# Reading a nanobody interface on Gene 25-like lysozyme

The target is Gene 25-like lysozyme from Oscillospiraceae, possibly a single domain of it. Its binding site combines a helical surface with a neighbouring strand.

Target sequence: MTLGEAKIQLASSTMEDAEDICECLKVLYSARAGEQGLDRDFGISLDAVDKPTSVAKALLAAEIVRKTKKYEPRVEVVRIEWDTSKVGQGVLIPKVVLRSV

Starting nanobody: EVQLVESGGGLVQPGGSLRLSCAASGFPFSKYTMSWVRQAPGKGLEWIGEIDTDGDADYNPSLKSLVTISRDNSKNTLYLQMNSLRAEDTATYYCTAISVDDDSLYPSETYWGQGTTVTVSS

Backbone model:
Amino acid sequence: MTLGEAKIQLASSTMEDAEDICECLKVLYSARAGEQGLDRDFGISLDAVDKPTSVAKALLAAEIVRKTKKYEPRVEVVRIEWDTSKVGQGVLIPKVVLRSV
Amino acid sequence: EVQLVESGGGLVQPGGSLRLSCAASGFPFSKYTMSWVRQAPGKGLEWIGEIDTDGDADYNPSLKSLVTISRDNSKNTLYLQMNSLRAEDTATYYCTAISVDDDSLYPSETYWGQGTTVTVSS
Repeated sequence: MTLGEAKIQLASSTMEDAEDICECLKVLYSARAGEQGLDRDFGISLDAVDKPTSVAKALLAAEIVRKTKKYEPRVEVVRIEWDTSKVGQGVLIPKVVLRSV
Repeated sequence: EVQLVESGGGLVQPGGSLRLSCAASGFPFSKYTMSWVRQAPGKGLEWIGEIDTDGDADYNPSLKSLVTISRDNSKNTLYLQMNSLRAEDTATYYCTAISVDDDSLYPSETYWGQGTTVTVSS
């Protein structure tokens, strides 16, 4: 299973920095850890690639939460909703729901 | 508001045992598969195991002999029993909640806790 293009939903629309935060998160969730020249921890690990779907969801959710806390501390993840429409292609698509801290 | 709160972490000597708890609120706990994930300092995430809504647990084969996962739906609480602890079990331990519905007609949801830290050291 690989991580598809994440969708981002901020639970609050009143944040002045909402557009900047969403752009930061899109970059963070699309990058793969170990591929960034300046910061090898930036991005999402692929450790769940060959795991069953339930294991992959648990691992990727924990990774998304940990990386969000590290790289975008202005928000926290409330929940992750999974679009499984492309699971037959080996792709999980997260919708990451966040709120301001 | 959904919350998952881990507790029971702390300092323990090698060979010791520890029971972690994950208190859940804000969602129908009995309808979710619960799991434990850990992260040792400087390491990636490691899946420990899961327990389904019927109480059937499945474990990471490398940890199967060391851990037991249980749940108490009347208390909305998930448990992780760890025995024969070693220095390599030093990690932050997270609980997660995953809806059981993998059907594309119903979106599945995942929640997680903030983690509780276990240090195994003499």

Residues are numbered sequentially along each chain, without an antibody numbering scheme. The nanobody's framework residues Val37, Leu45 and Trp47 rest on the target's helical surface around Leu59, while its CDR3 loop runs beside target Arg79 to Trp82.

All structures here are predictions, and every change in binding is a model's estimate, not a measurement. Each candidate is built from, and compared with, the working design, meaning the best so far.

## 1. Asp54Gly

What does Asp54Gly do in CDR2? Predicted binding is essentially unchanged. Neither aspartate nor glycine keeps a lasting contact with the target, so the acid seems to matter little here. The swap is dropped.

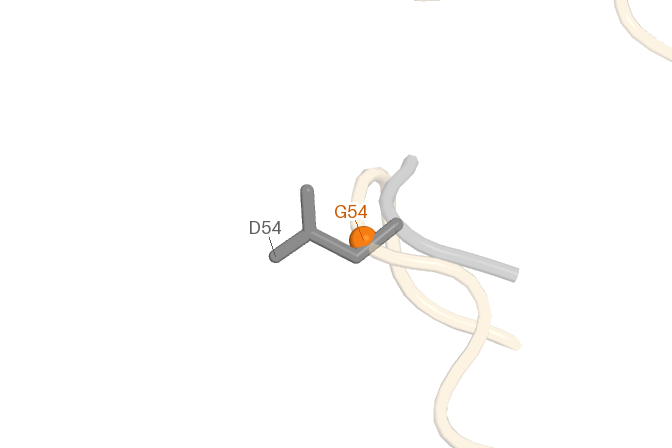
Asp54Gly is shown with old in gray and new in orange; target residues, blue in close-ups, are too distant to appear. Only one of the repeated predictions is pictured each time, with dashes for its possible hydrogen bonds; the text goes by what most predictions agree on, which may be fewer bonds.

## 2. Thr96Trp/Asp102His/Tyr111Val

How does CDR3 take Thr96Trp/Asp102His/Tyr111Val? The result is a large predicted loss, and the candidate is discarded.

Beforehand, binder Thr96 grazes target Ala58, binder Tyr111 lies against target Arg79, and binder Asp102 has no regular partner. Afterwards, the nanobody cannot be placed reliably. Tryptophan may crowd the helix, or valine may cover the arginine poorly, but the effects cannot be separated.

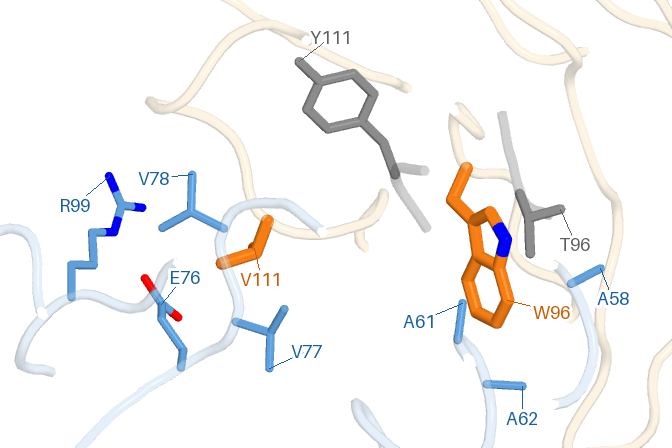
Thr96Trp and Tyr111Val appear with target residues including Ala58, Ala61, Ala62 and Val78.

## 3. Thr96Ile/Ser108Tyr/Thr110Asp

What follows from Thr96Ile/Ser108Tyr/Thr110Asp? These CDR3 swaps bring a large predicted loss, so the starting design stays.

Binder Ser108 originally hydrogen-bonds to target Lys57 and pairs backbones with target Trp82. Binder Thr110 packs against target Ala61 and Trp82, hydrogen-bonds to that tryptophan, and pairs backbones with target Ile80. The candidate has no dependable modelled arrangement. Extra bulk or charge could disturb this close pairing, though Thr96Ile may also contribute.

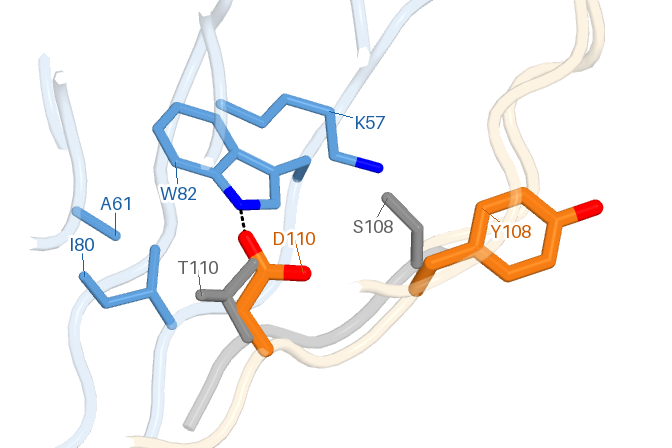
Thr110Asp and Ser108Tyr are drawn beside target Lys57, Ala61, Ile80 and Trp82.

## 4. Asp56Asn/Ser104Tyr/Glu109Met

Does Asp56Asn/Ser104Tyr/Glu109Met shift the prediction? It stays about level, and the swaps are not kept.

In CDR3, Glu109 sits near the similarly negative target Glu81, whereas methionine packs against it. Binder position 104 gives up a faint touch on target Thr84, and CDR2 position 56 remains out of steady contact. Removing the like-charge pair brings no evident benefit in this combination.

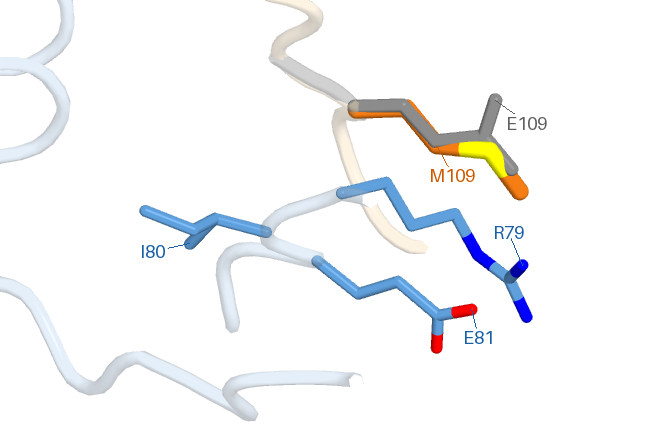
Glu109Met is shown with target Arg79, Ile80 and Glu81.

## 5. Pro28Thr/Tyr106Asn/Glu109Thr

How does Pro28Thr/Tyr106Asn/Glu109Thr fare? It gives a predicted gain and becomes the working design.

Binder Thr109 sheds the negative charge near target Glu81 and leans on target Arg79, while binder Ser108 gains packing against target Trp82. Positions 28 in CDR1 and 106 in CDR3 have no persistent contacts before or after. Since methionine also removed the charge, the new packing may be what helps, although no swap is isolated.

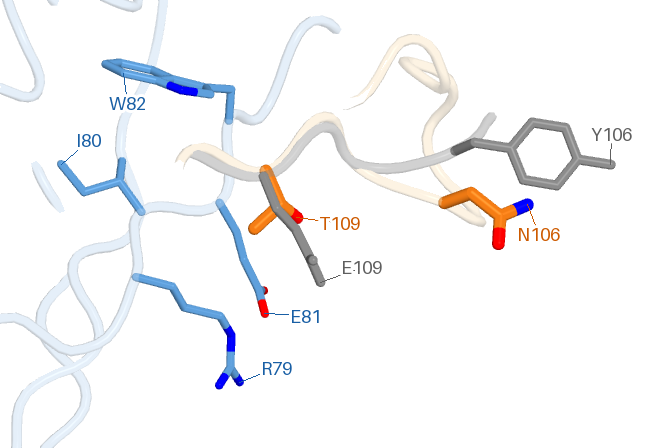
Glu109Thr and Tyr106Asn appear with target Arg79, Ile80, Glu81 and Trp82.

## 6. Ser108Gln

What comes of Ser108Gln in CDR3? There is no clear predicted gain or loss, so serine stays.

Glutamine preserves the hydrogen bond to target Lys57 and the backbone pairing with target Trp82. Its longer side chain adds packing against the lysine, but packing against the tryptophan disappears, as does that between binder Ile98 and target Ala58. These changes may roughly cancel.

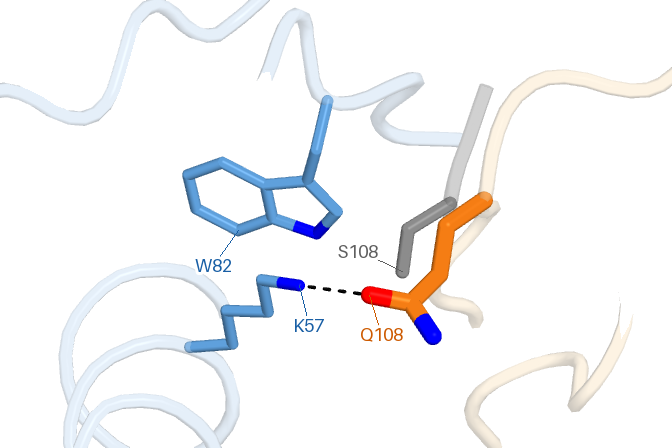
Ser108Gln is drawn with target Lys57 and Trp82.

## 7. Thr110Leu

What is the effect of Thr110Leu? A large predicted loss follows, and threonine is retained.

Binder Thr110 fits against target Ala61 and Trp82 and hydrogen-bonds to the strand. With leucine, no convincing complex emerges. Leucine is larger and has no hydroxyl, so both crowding and lost hydrogen bonding are plausible causes.

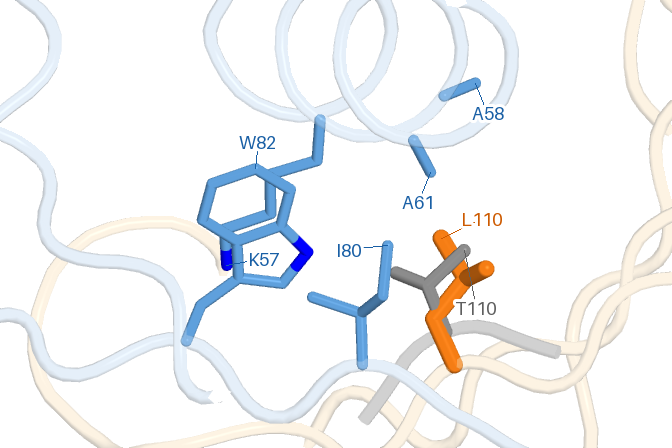
Thr110Leu is shown among target Lys57, Ala58, Ala61, Ile80 and Trp82.

## 8. Thr96Asn/Thr109Ala

Where does Thr96Asn/Thr109Ala lead? It produces a predicted loss, and neither swap is carried forward.

Binder position 96 only brushes target Ala58 with either side chain. At binder position 109, alanine gives up threonine's packing against target Arg79 and just skims target Ile80 and Glu81. Alanine may be too small, though a cost from the asparagine cannot be excluded.

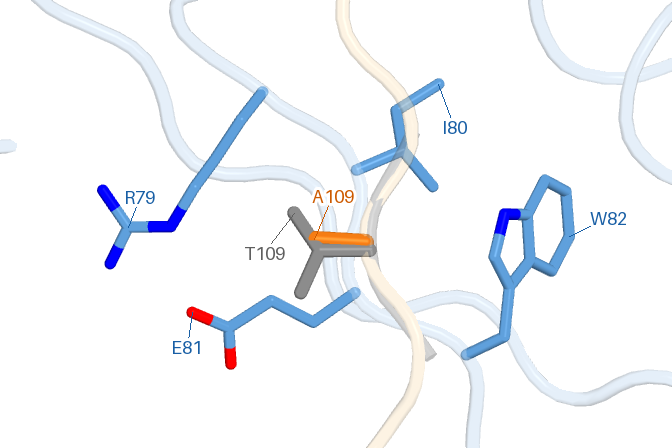
Thr109Ala appears beside target Arg79, Ile80, Glu81 and Trp82.

## 9. Asp56Asn/Val100Asp/Asp101Pro

What happens with Asp56Asn/Val100Asp/Asp101Pro? Predicted binding holds about steady, and the working design is unchanged. None of these CDR2 and CDR3 positions consistently meets the target before or after, which may be why altered charges and a rigid proline are tolerated.

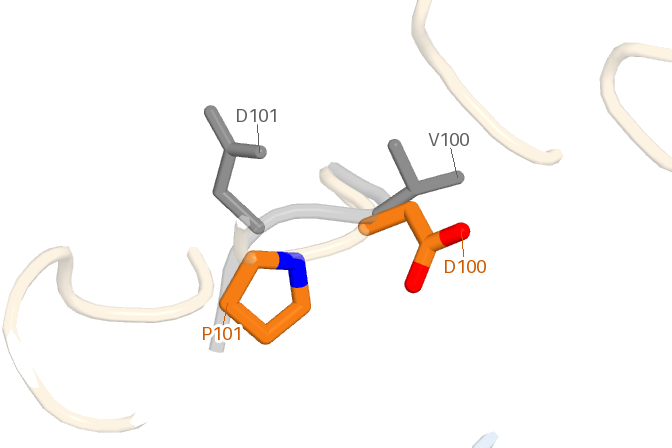
Asp101Pro and Val100Asp are shown with no target residue near enough to draw.

## 10. Lys31Arg/Tyr32Phe

How does Lys31Arg/Tyr32Phe in CDR1 compare? The pair yields a predicted gain and joins the working design.

Both swaps are conservative, one keeping a positive charge and the other an aromatic ring. Neither position has a stable target contact in either design, so the contacts leave this gain unexplained.

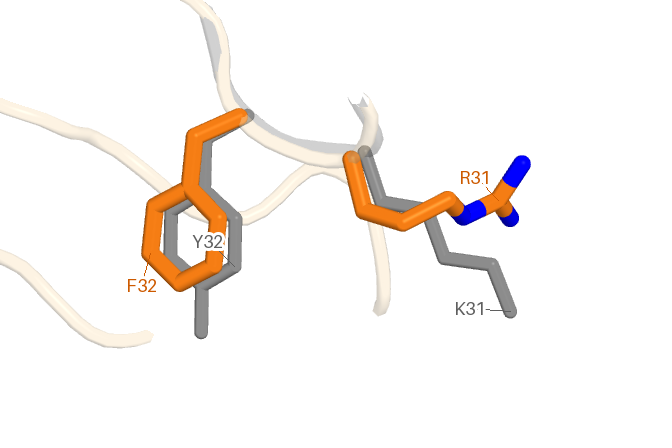
Lys31Arg and Tyr32Phe appear without any target residue in drawing range.

## 11. Ile98Arg/Thr110Val

What does Ile98Arg/Thr110Val do in CDR3? The predicted loss is large, and both swaps are dropped.

Binder Ile98 lies against target Ser54, Lys57 and Ala58, and arginine loses the alanine contact. Binder Val110 keeps the packing against target Ala61 and the backbone bond to target Ile80, but lacks the hydrogen bond to target Trp82.

Elsewhere, binder Glu50 and Asp102 lose their hydrogen bonds to target Ser54 and Thr84, respectively, and binder Ser108 stops packing against target Trp82. Either swap could cause this wider loosening.

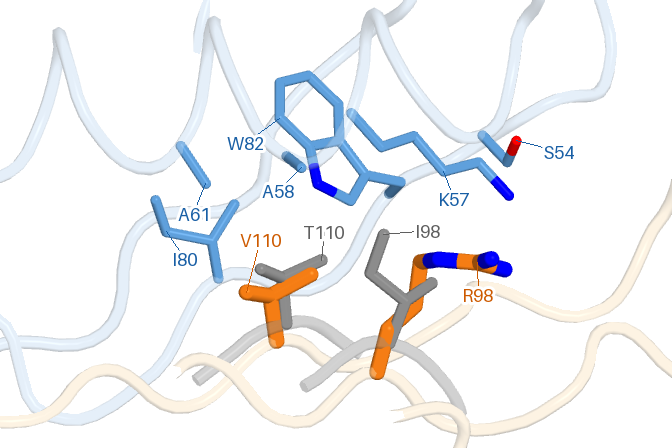
Thr110Val and Ile98Arg are drawn with target Ser54, Lys57, Ala58, Ala61, Ile80 and Trp82.

## 12. Ile98Thr

How does Ile98Thr turn out? It brings a predicted gain and is carried forward.

Isoleucine's packing against target Ser54, Lys57 and Ala58 shrinks to a glancing touch on the lysine, so added contact is not the explanation. A smaller, more polar side chain might sit more comfortably beside this partly polar stretch of helix.

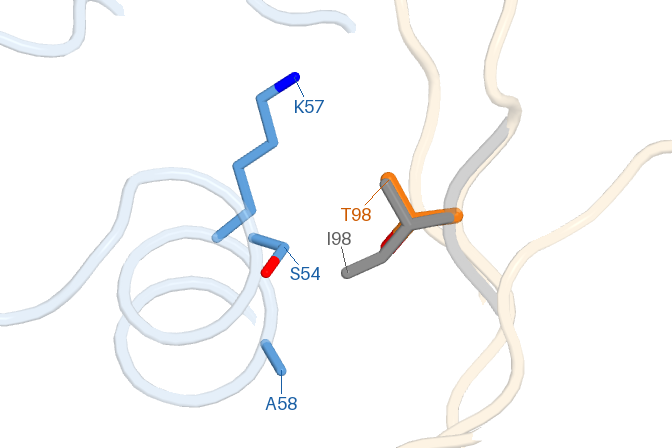
Ile98Thr is shown beside target Ser54, Lys57 and Ala58.

## 13. Pro107His/Thr110Val/Tyr111Asn

What results from Pro107His/Thr110Val/Tyr111Asn? The candidate shows a large predicted loss and is set aside.

In the working design, binder Pro107 and Tyr111 rest against target Glu81 and Arg79, respectively, and binder Thr110 hydrogen-bonds to target Trp82. After the swaps, the nanobody's placement is too uncertain to read contacts. All three alter residues along the target strand, so any could contribute.

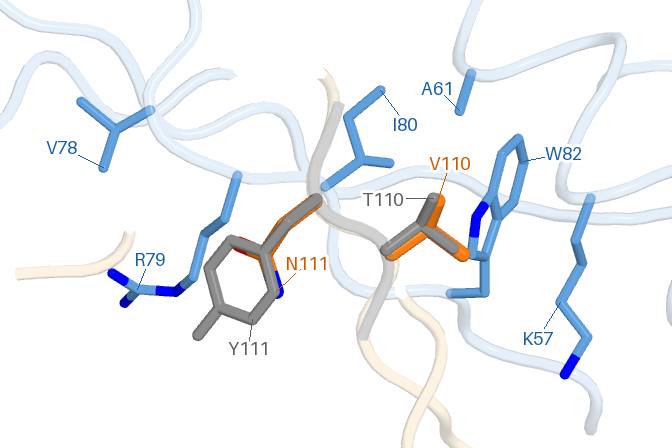
Thr110Val and Tyr111Asn appear with target residues including Ala61, Arg79, Ile80 and Trp82.

## 14. Thr110Val

What does Thr110Val do alone? It causes a large predicted loss, so threonine stays.

Valine closely matches threonine's shape, with a methyl replacing the hydroxyl. It still meets target Ala61 and pairs backbones with target Ile80, but the hydrogen bond to target Trp82 vanishes. Binder Glu50 also loses its bond to target Ser54, and binder Pro107 its packing against target Glu81.

New packing between binder Ser108 and target Lys57, and a hydrogen bond from binder Gln114 to target Lys69, do not compensate. The comparison suggests that the hydroxyl matters beyond shape alone.

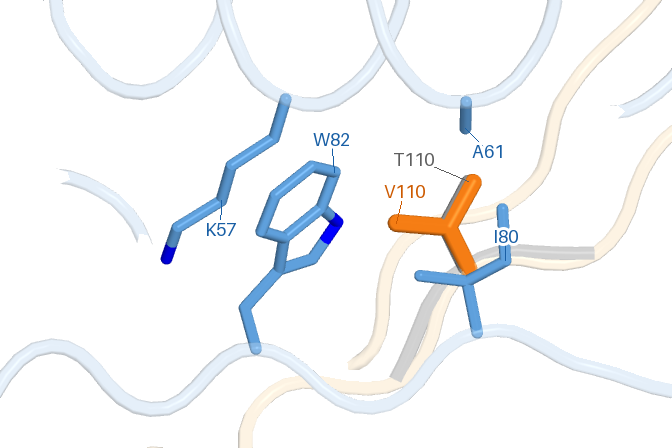
Thr110Val is drawn with target Lys57, Ala61, Ile80 and Trp82.

## 15. Thr110Asp

How does Thr110Asp fare by itself? The outcome is a large predicted loss, and the swap is rejected.

Where threonine engages target Ala61, Ile80 and Trp82, aspartate gives no trustworthy bound structure. Polarity alone appears insufficient: a carboxylate cannot donate a hydrogen bond as a hydroxyl can, and its charge is costly to bury.

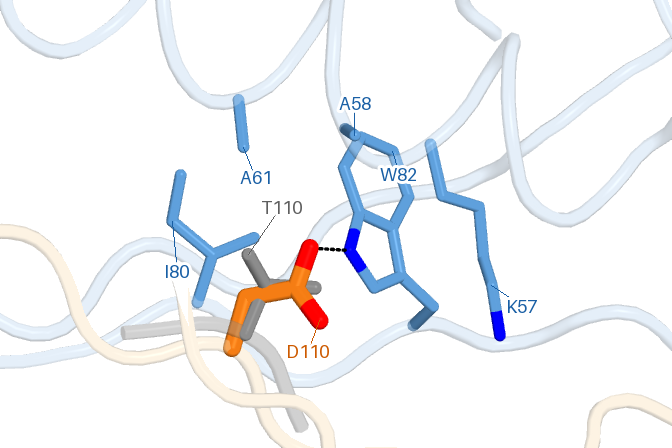
Thr110Asp appears among target Lys57, Ala58, Ala61, Ile80 and Trp82.

## 16. Glu50Val

What does Glu50Val change in CDR2? It leads to a predicted loss, and glutamate is kept.

Binder Glu50 hydrogen-bonds to target Ser54, which the short, nonpolar valine scarcely reaches. Binder Thr110 gains packing against target Trp82, and binder Gln114 a hydrogen bond to target Lys69, but these apparently do not make up for the missing bond.

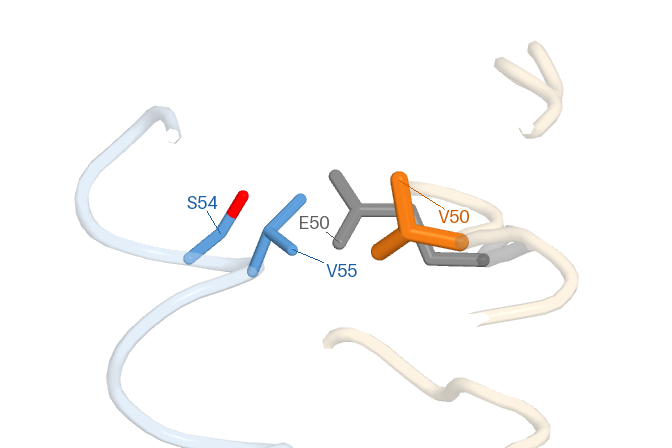
Glu50Val is shown with target Ser54 and Val55.

## What this target wants from a binder

The best design comes from candidate 12 and carries Pro28Thr/Lys31Arg/Tyr32Phe/Ile98Thr/Tyr106Asn/Glu109Thr. It shows a large predicted gain over the start, with a confidently modelled interface.

Final sequence: EVQLVESGGGLVQPGGSLRLSCAASGFTFSRFTMSWVRQAPGKGLEWIGEIDTDGDADYNPSLKSLVTISRDNSKNTLYLQMNSLRAEDTATYYCTATSVDDDSLNPSTTYWGQGTTVTVSS

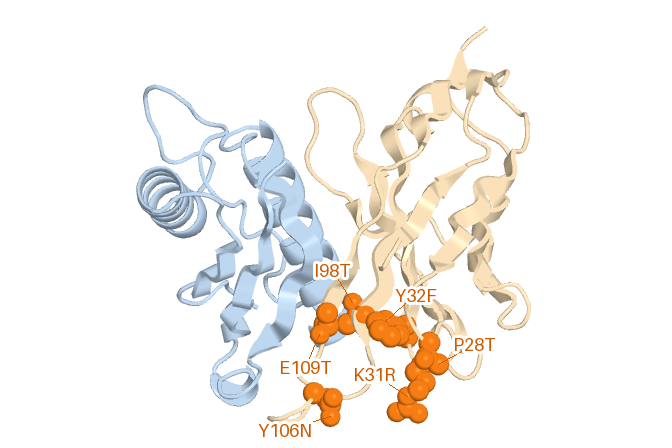
The final complex shows the target in pale blue and the binder in pale orange, with side chains that differ from the start as orange spheres.

The predictions favor a CDR3 whose backbone pairs with target Ile80 and Trp82. The clearest preference is binder Thr110, small and bearing a hydroxyl. On the binder, position 108 accepts polar serine or glutamine, and position 98 favors threonine over isoleucine. Binder Thr109 and Tyr111 cover target Arg79, though their support, like that for the CDR1 changes, comes only from combined swaps.

On the helical side, the predictions favor a hydrogen-bonding partner for target Ser54, supplied by binder Glu50. The binder's hydrophobic Val37, Leu45, Trp47 and Trp112 together cover target Val55, Leu59, Ala62 and Val65, with alternatives untested.

The predictions argue against leucine, valine or aspartate at binder position 110 and valine at 50. Less certainly, they discourage alanine at 109 and replacing Thr96 or Tyr111.